The target is a GAF domain-containing protein from Nocardia wallacei, possibly a single domain of it.

Target sequence: MSNTMHPEGSPDSHPELCGVCLRLAAAVCDTVPGQPMVGIASIEGGILYAAVASSHRAHLLEEVQLVHLRSPGHDVAAHRRPVLVADLALESQWDAAYRDEMLMLGVRSLYCHPLIPDTDTDTDIEGVVTLYAEHPGTFPVCTGDRLAPFLSTAAGTLHRIHAHRPRQDDWSPLHSIGGGIAF

Starting binder: MTEKRINVAPRQLAKYMKRLGEDYGLEDEADEYLEKFESLPDEDGEEHHELLLEFVSFVIKLYLKKN

Predicted structure:
């Protein structure tokens, strides 16, 4: 373990969600090449927040995706259907700034999937998971099927977090599992 | 031409920018952007959102210099 430590304090991190993210990252790396990165965004009050990511770069990728309102993450949240981007360098349907920033950060392909609890498929979407890869064509069309148990676990975990979060105005901002983020 | 706007109050955008600065060790820079927030009309979040996009672009550039 490196000497890098999170600042102390009582982080608002959700260790269960962090574990889910890391297990999903491991599962993705077992099924496709290139060690893809994972980000999980939470939907609260109709707004997407970067909740956890598998690395510091993945966390920044999540921030880029979320601040650009015309992005795959927002499309998935709105339409409740996955988005598969085989080569981001060839896409023109989202904001040009989004595309350029993702490419600058080394992403060529991505897969974005809605997190809807298994027990009630017509309820509110809880979040969005995004897989990021440095090589085009990394994610096959069956990615969602291959990762279904992990995606289901992530949706259930977010559902429990949202169900137990007080509606008070003092809850902390979203968290990352990478170093350097203080709560 | 797309017209999608962030439907978030300027106060919430300011909280988001402040957290982002803390997350990336850019608290002083985030405070400079927040001063620009104070110069904008409080009733319109579109200009605040544009400043947030500029700050994210800045964070990316610094990340790339370090990595």
């Amino acid at each position: 373990m490196s000497n890098t430590m999170h600042p102390e304090g009582s982080p608002d991190s959700h260790p269960e969600l962090c574990g889910v993210c890391l297990r999903l990252a491991a599962a993705v790396c077992d099924t496709v090449p290139g060690q893809p990165m994972v980000g999980i965004a939470s939907i609260e009050g109709g707004i997407l927040y970067a909740a956890v990511a598998s690395s510091h770069r993945a966390h920044l990728l999540e921030e880029v995706q979320l601040v650009h309102l015309r992005s795959p993450g927002h499309d998935v949240a709105a339409h409740r259907r996955p988005v598969l981007v085989a080569d981001l360098a060839l896409e023109s349907q989202w904001d040009a700034a989004y595309r350029d920033e993702m490419l600058m950060l080394g992403v060529r392909s991505l897969y974005c999937h809605p997190l809807i609890p298994d027990t009630d498929t017509d309820t509110d979407i809880e979040g969005v998971v995004t897989l990021y890869a440095e090589h085009p064509g990394t994610f096959p069309v069956c990615t969602g099927d291959r990762l279904a148990p992990f995606l289901s676990t992530a949706a259930g975990t977010l559902h429990r977090i949202h169900a137990h979060r007080p509606r008070q105005d003092d809850w902390s901002p979203l968290h990352s599992i990478g170093g350097g983020i203080a709560f | 031409m797309t017209e999608k706007r962030i439907n978030v109050a300027p106060r919430q955008l300011a909280k988001y920018m402040k957290r982002l600065g803390e997350d990336y060790g850019l608290e002083d820079e985030a405070d400079e952007y927040l001063e620009k927030f104070e110069s904008l009309p409080d009733e319109d979040g579109e200009e605040h959102h544009e400043l947030l996009l500029e700050f994210v672009s800045f964070v990316i550039k610094l990340y790339l210099k370090k990595n």

Every structure here is computed, and every statement about binding comes from a prediction rather than a measurement.

## Candidate 1

Problem: The starting binder is the template. Its H49 hydrogen-bonds to the backbone of target V67 and touches target L69, V56 rests on target V67, L64 meets target M104, and N7 has no steady partner. What do N7->K, H49->E, V56->K and L64->V do?

Solution: Predicted binding is far weaker, with no reliable pose. Placing charges beside the nonpolar target V67 may be costly.

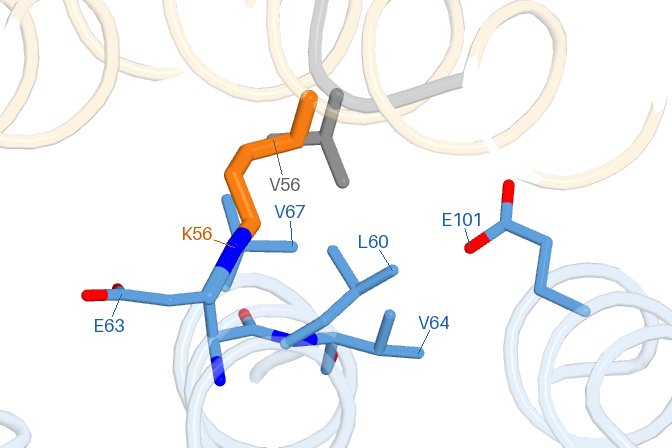
V56->K near target E63, V64 and V67, with the old side chain gray, the new one orange and target residues blue. Only one of the repeated predictions is pictured each time, with dashes for its possible hydrogen bonds; the text goes by what most predictions agree on, which may be fewer bonds.

## Candidate 2

Problem: In the binder's first helix, Y16 touches target E63 and V67, R19 forms a salt bridge with target E63, and Y24 lies against target H56, H59 and L60, hydrogen-bonding to the latter two. How do Y16->Q, R19->K and Y24->F fare?

Solution: This better predicted binder becomes the template. In a shifted pose, Q16 hydrogen-bonds to target E63, K19 only grazes target H59, and F24 covers target H56 and L60. Apparently the salt bridge and the hydroxyl at position 24 are dispensable.

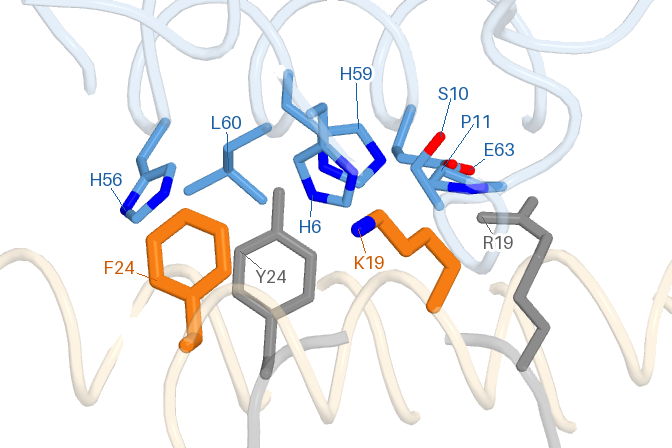
Y24->F and R19->K near target H56, H59, L60 and E63.

## Candidate 3

Problem: Binder A9 brushes target I47, while I60, in the third helix, sits among target L60, V64, E101 and L105. What follows from A9->I and I60->S?

Solution: The ranking is about level, so the template stays. I9 packs against target I47, and S60 hydrogen-bonds to target E101 while keeping L105. These gains may offset the lost nonpolar contact.

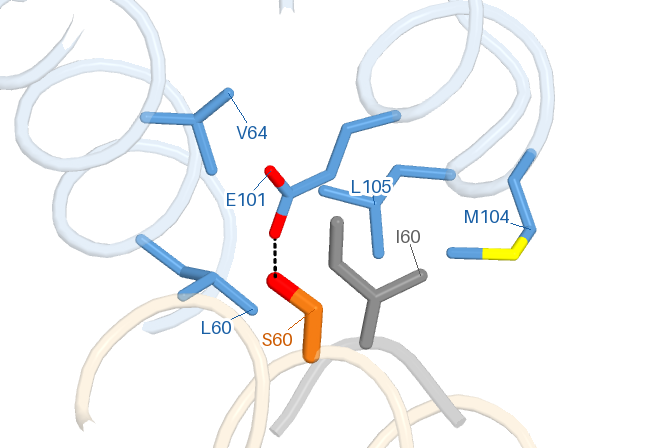
I60->S among target L60, V64, E101 and L105.

## Candidate 4

Problem: Binder K19 grazes target H59, D23 hydrogen-bonds to target H56 and H59, H49 holds target V67 and L69, and I60 adjoins target E101. What about K19->F, D23->N, H49->Q and I60->D?

Solution: The set is computed to be very unfavorable and yields no trustworthy pose. Repulsion between binder D60 and target E101 is one possible cause.

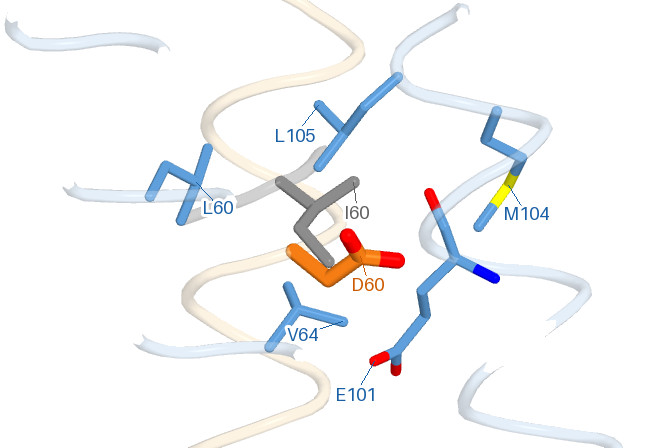
I60->D overlaid on the template's pose, near target L60, E101 and L105.

## Candidate 5

Problem: Binder H49 contacts target V67 and L69, V56 contacts target V64 and V67, and I60 lies between target L60 and L105. How does H49->Y with V56->G and I60->V compare?

Solution: It ranks far worse, without a dependable pose. Glycine is a plausible culprit, since it removes a packing side chain and tends to destabilize helices.

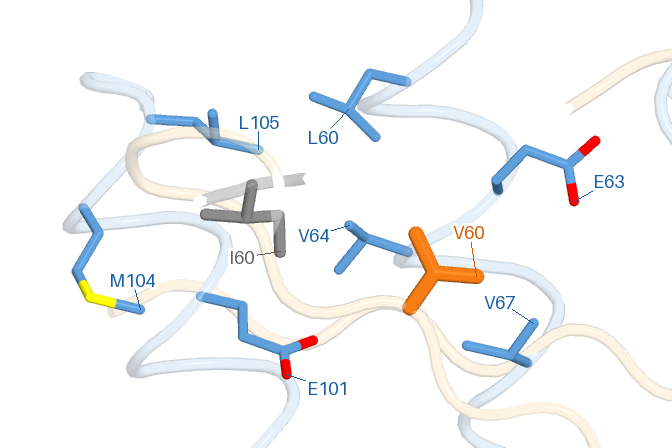
I60->V overlaid on the template's pose, near target L60, V64 and L105.

## Candidate 6

Problem: Binder V8 has no steady contact, and V56 rests on target V64 and V67. What happens with V8->L and V56->L?

Solution: Predicted binding is stronger, and both changes enter the template. L56 also reaches target E63, while L8 skims target L69. The pose shifts, letting binder K15 form a salt bridge with target D170. Leucine probably fills the space at position 56 better, though its effect is not isolated.

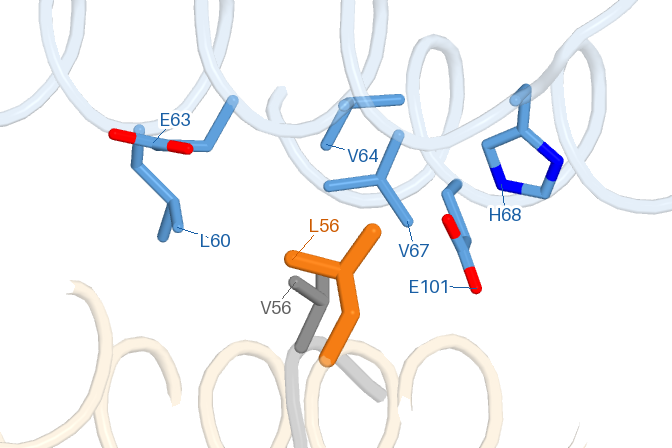
V56->L beside target E63, V64 and V67.

## Candidate 7

Problem: Binder F24 lies on target H56, H59 and L60, and L56 spans target E63, V64 and V67. How do F24->I and L56->N affect the prediction?

Solution: The candidate is a much poorer predicted binder. I24 loses steady contact, and the salt bridge to target D170 disappears as the binder moves. N56 gains a hydrogen bond to target E101, which seemingly cannot replace the ring's packing and leucine's nonpolar surface.

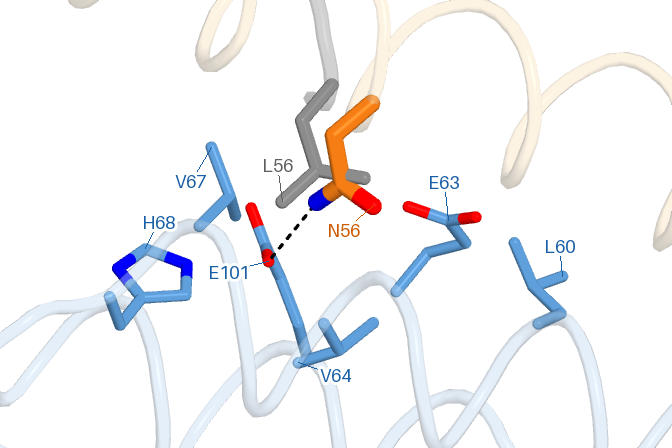
L56->N near target V64, V67 and E101.

## Candidate 8

Problem: Binder K15 pairs with target D170, and G45 has no steady partner. I60 contacts target L60, V64, E101 and L105, and L64 contacts target M104 and L105. What comes of K15->R, G45->I, I60->V and L64->V?

Solution: The combination is computed to be favorable and becomes the template. R15 only brushes target D170, and I45 has no steady contact. Binder V60, K61 and V64 all meet target M104, while Y63 hydrogen-bonds to the backbone of target R57. The smaller valines may let the helix settle more snugly.

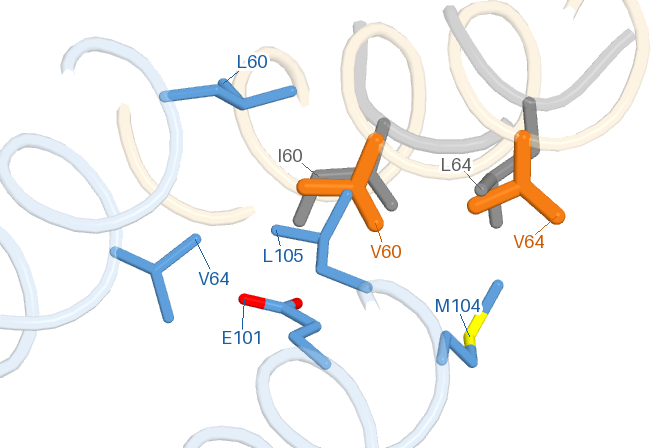
I60->V and L64->V near target L60, M104 and L105.

## Candidate 9

Problem: Binder T2 has no steady contact, H49 holds target V67 and L69, and S57 grazes target E101. What do T2->S, H49->Y and S57->A bring?

Solution: Predicted binding is essentially unchanged, and the template stands. Y49 hydrogen-bonds to the backbones of target V67 and L69 and packs against both, so it seems to do histidine's job. S2 and A57 remain peripheral.

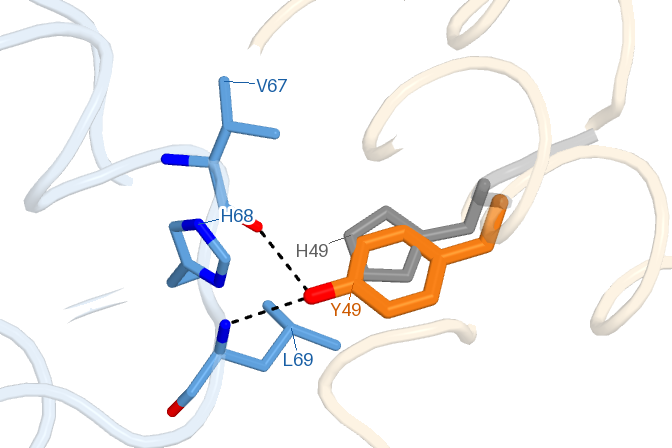
H49->Y beside target V67, H68 and L69.

## Candidate 10

Problem: Binder R15 brushes target D170, K19 has no steady partner, L20 leans on target E63, and F24 covers target H59 and L60. Where do R15->Y, K19->P, L20->A and F24->Y lead?

Solution: They rank far worse. Y15, P19 and Y24 make no steady contact, and in the altered pose A20 meets target F183. Proline may distort the first helix, while alanine gives up packing.

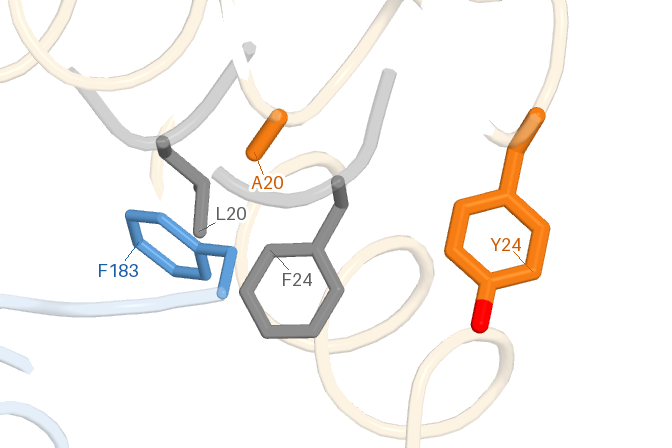
F24->Y and L20->A with target F183, the old binder overlaid on the new pose.

## Candidate 11

Problem: Binder R5 has no steady contact, and H49 touches target V67 and L69. What is the effect of R5->K and H49->Y?

Solution: The ranking is about the same, and neither change is kept. K5 skims target L69, and Y49 again bonds to the backbones of target V67 and L69. Either ring appears to suit this edge.

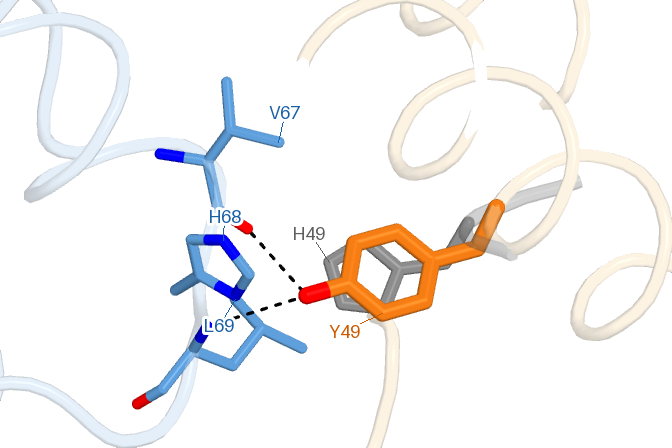
H49->Y next to target V67, H68 and L69.

## Candidate 12

Problem: Binder R15 grazes target D170, F24 sits on target H59 and L60, and L56 on target E63, V64 and V67. How do R15->Q, F24->L and L56->Y perform?

Solution: Predicted binding is much weaker. Q15 has no steady partner, and L24 scarcely reaches target L60. Y56 hydrogen-bonds to target E63 but leaves target V64. Tyrosine may be too bulky here, and leucine a poor substitute for the ring at 24.

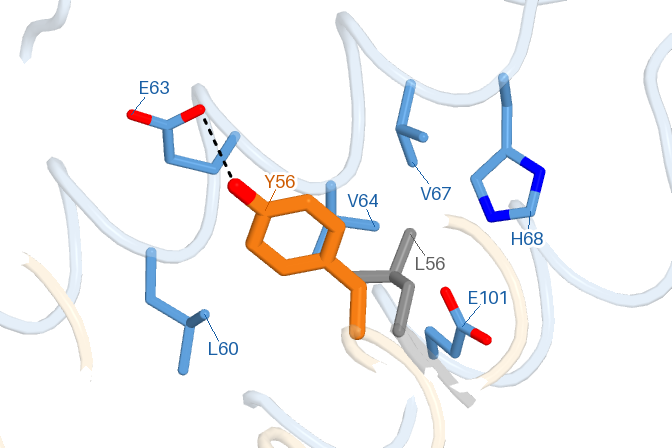
L56->Y near target E63, V64 and V67.

## Candidate 13

Problem: Binder Q12 brushes target I47, H49 holds target V67 and L69, and K61 and V64 rest on target M104. What results from Q12->M, H49->D, K61->F and V64->G?

Solution: These changes are computed to be strongly unfavorable. The binder shifts, and M12 finds target Y49 and W171. However, D49 loses steady contact, and F61 and G64 hardly reach target M104. Loosening both ends of the third helix probably outweighs the gain.

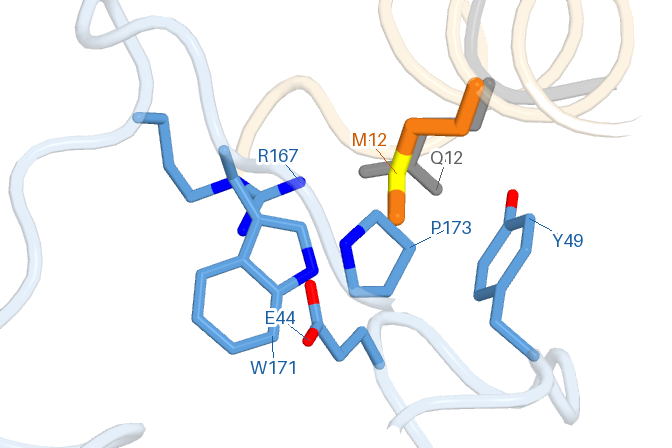
Q12->M near target Y49 and W171, the old binder overlaid on the new pose.

## Candidate 14

Problem: Binder R5 has no steady contact, L20 touches target E63, D23 target H59, and L53 target V67 and H68. How about R5->A, L20->I, D23->G and L53->M?

Solution: This is a poorer predicted binder. I20 and M53 keep their partners and A5 stays free, but G23 only skims target H56. Binder Y63 also loses its hydrogen bond. Glycine may loosen the first helix.

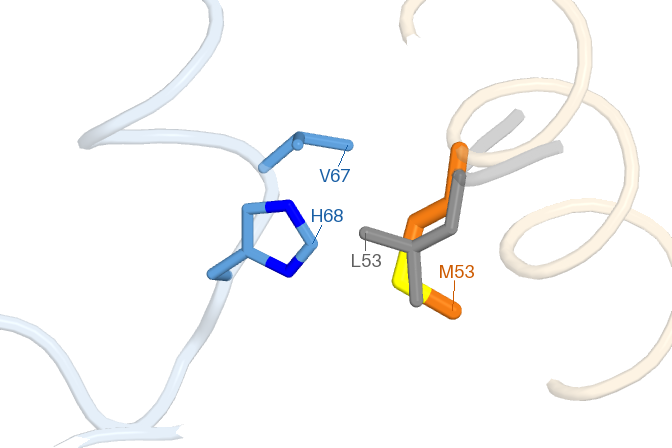
L53->M beside target V67 and H68.

## Candidate 15

Problem: Binder D23 touches target H59, and S57 grazes target E101. Y63 packs against target R57, L60 and L105 and bonds to R57's backbone. What do D23->E, S57->A and Y63->L do?

Solution: The candidate ranks far worse. E23 hydrogen-bonds to target H56 and A57 still grazes target E101, but L63 retains only a faint touch on target L60. Losing tyrosine's reach and hydrogen bond is the likeliest cause.

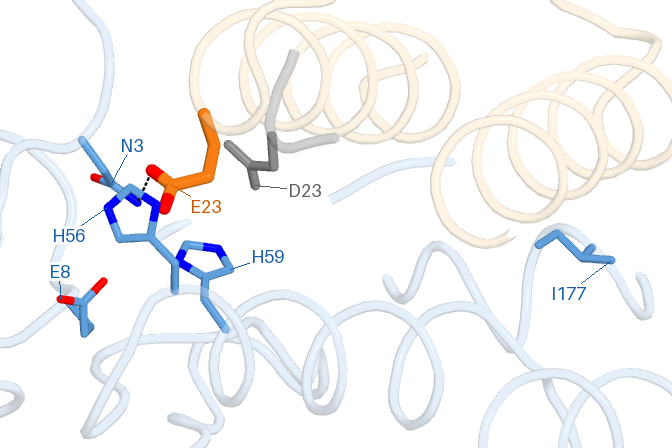
D23->E near target H56 and H59.

## Candidate 16

Problem: Binder Q12 skims target I47, F24 covers target H59 and L60, and L53 meets target V67 and H68. How do Q12->E, F24->I and L53->P turn out?

Solution: Predicted binding is far weaker. E12 and I24 lack steady contacts, P53 keeps only target V67, and binder H49 loses its hold. Proline probably disrupts the third helix, compounding the loss of the ring at 24.

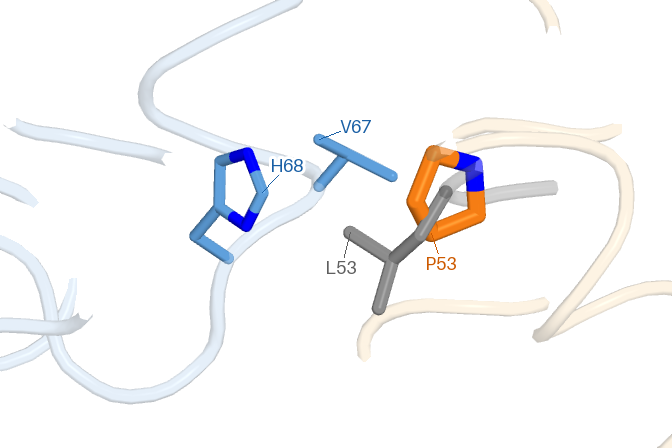
L53->P beside target V67 and H68.

## Candidate 17

Problem: Binder R5 has no steady partner, Q16 grazes target V67, F24 covers target H59 and L60, and L52 rests on target V67. What follows from R5->H, Q16->E, F24->Y and L52->I?

Solution: They rank worse. H5 brushes target G46 and I47, I52 keeps target V67, and Y24 adds hydrogen bonds to the backbones of target H56 and L60. E16 lies close to target E63, so repulsion may outweigh those bonds.

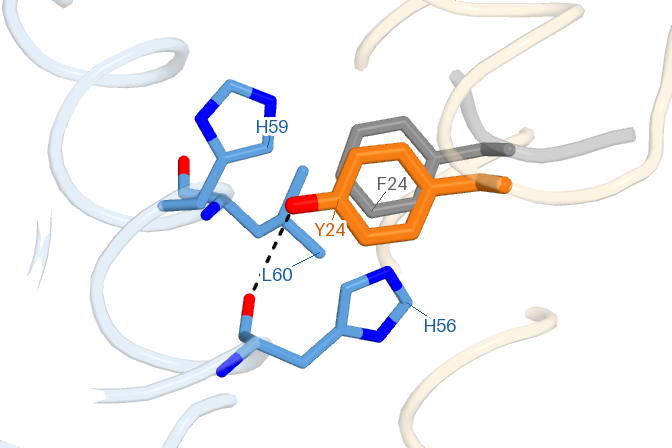
F24->Y against target H56, H59 and L60.

## What the target wants

Candidate 8, which builds on candidates 2 and 6, is the best design. It ranks far better than the start and has a confidently predicted interface.

Final binder: MTEKRINLAPRQLARQMKKLGEDFGLEDEADEYLEKFESLPDEDIEEHHELLLEFLSFVVKLYVKKN

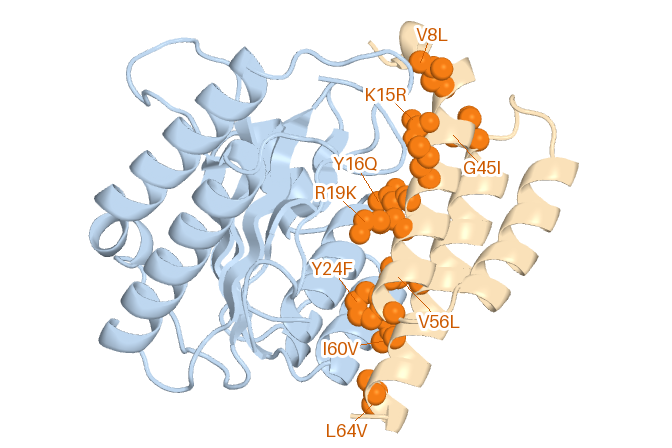
The final complex, with the target pale blue, the binder pale orange and side chains that differ from the start as orange spheres.

The predictions favor a largely nonpolar third helix laid against target L60, V64, V67, M104 and L105. On the binder, that means leucines at 52, 53 and 56, valines at 59, 60 and 64, and K61 against target M104. Rings anchor the ends: histidine or tyrosine at 49 for the backbone near target V67, and tyrosine at 63 for target R57. In the first helix, they favor F24 on target H59 and L60, supported by L20 and D23.

Because changes came in groups, individual causes remain inferences. The predictions argue against proline or glycine in the contacting helices, aliphatic replacements for the rings, and charged, polar or very bulky residues at binder position 56. New acidic side chains near target E63 or E101 also look costly, and extra hydrogen bonds do not appear to make up for lost packing.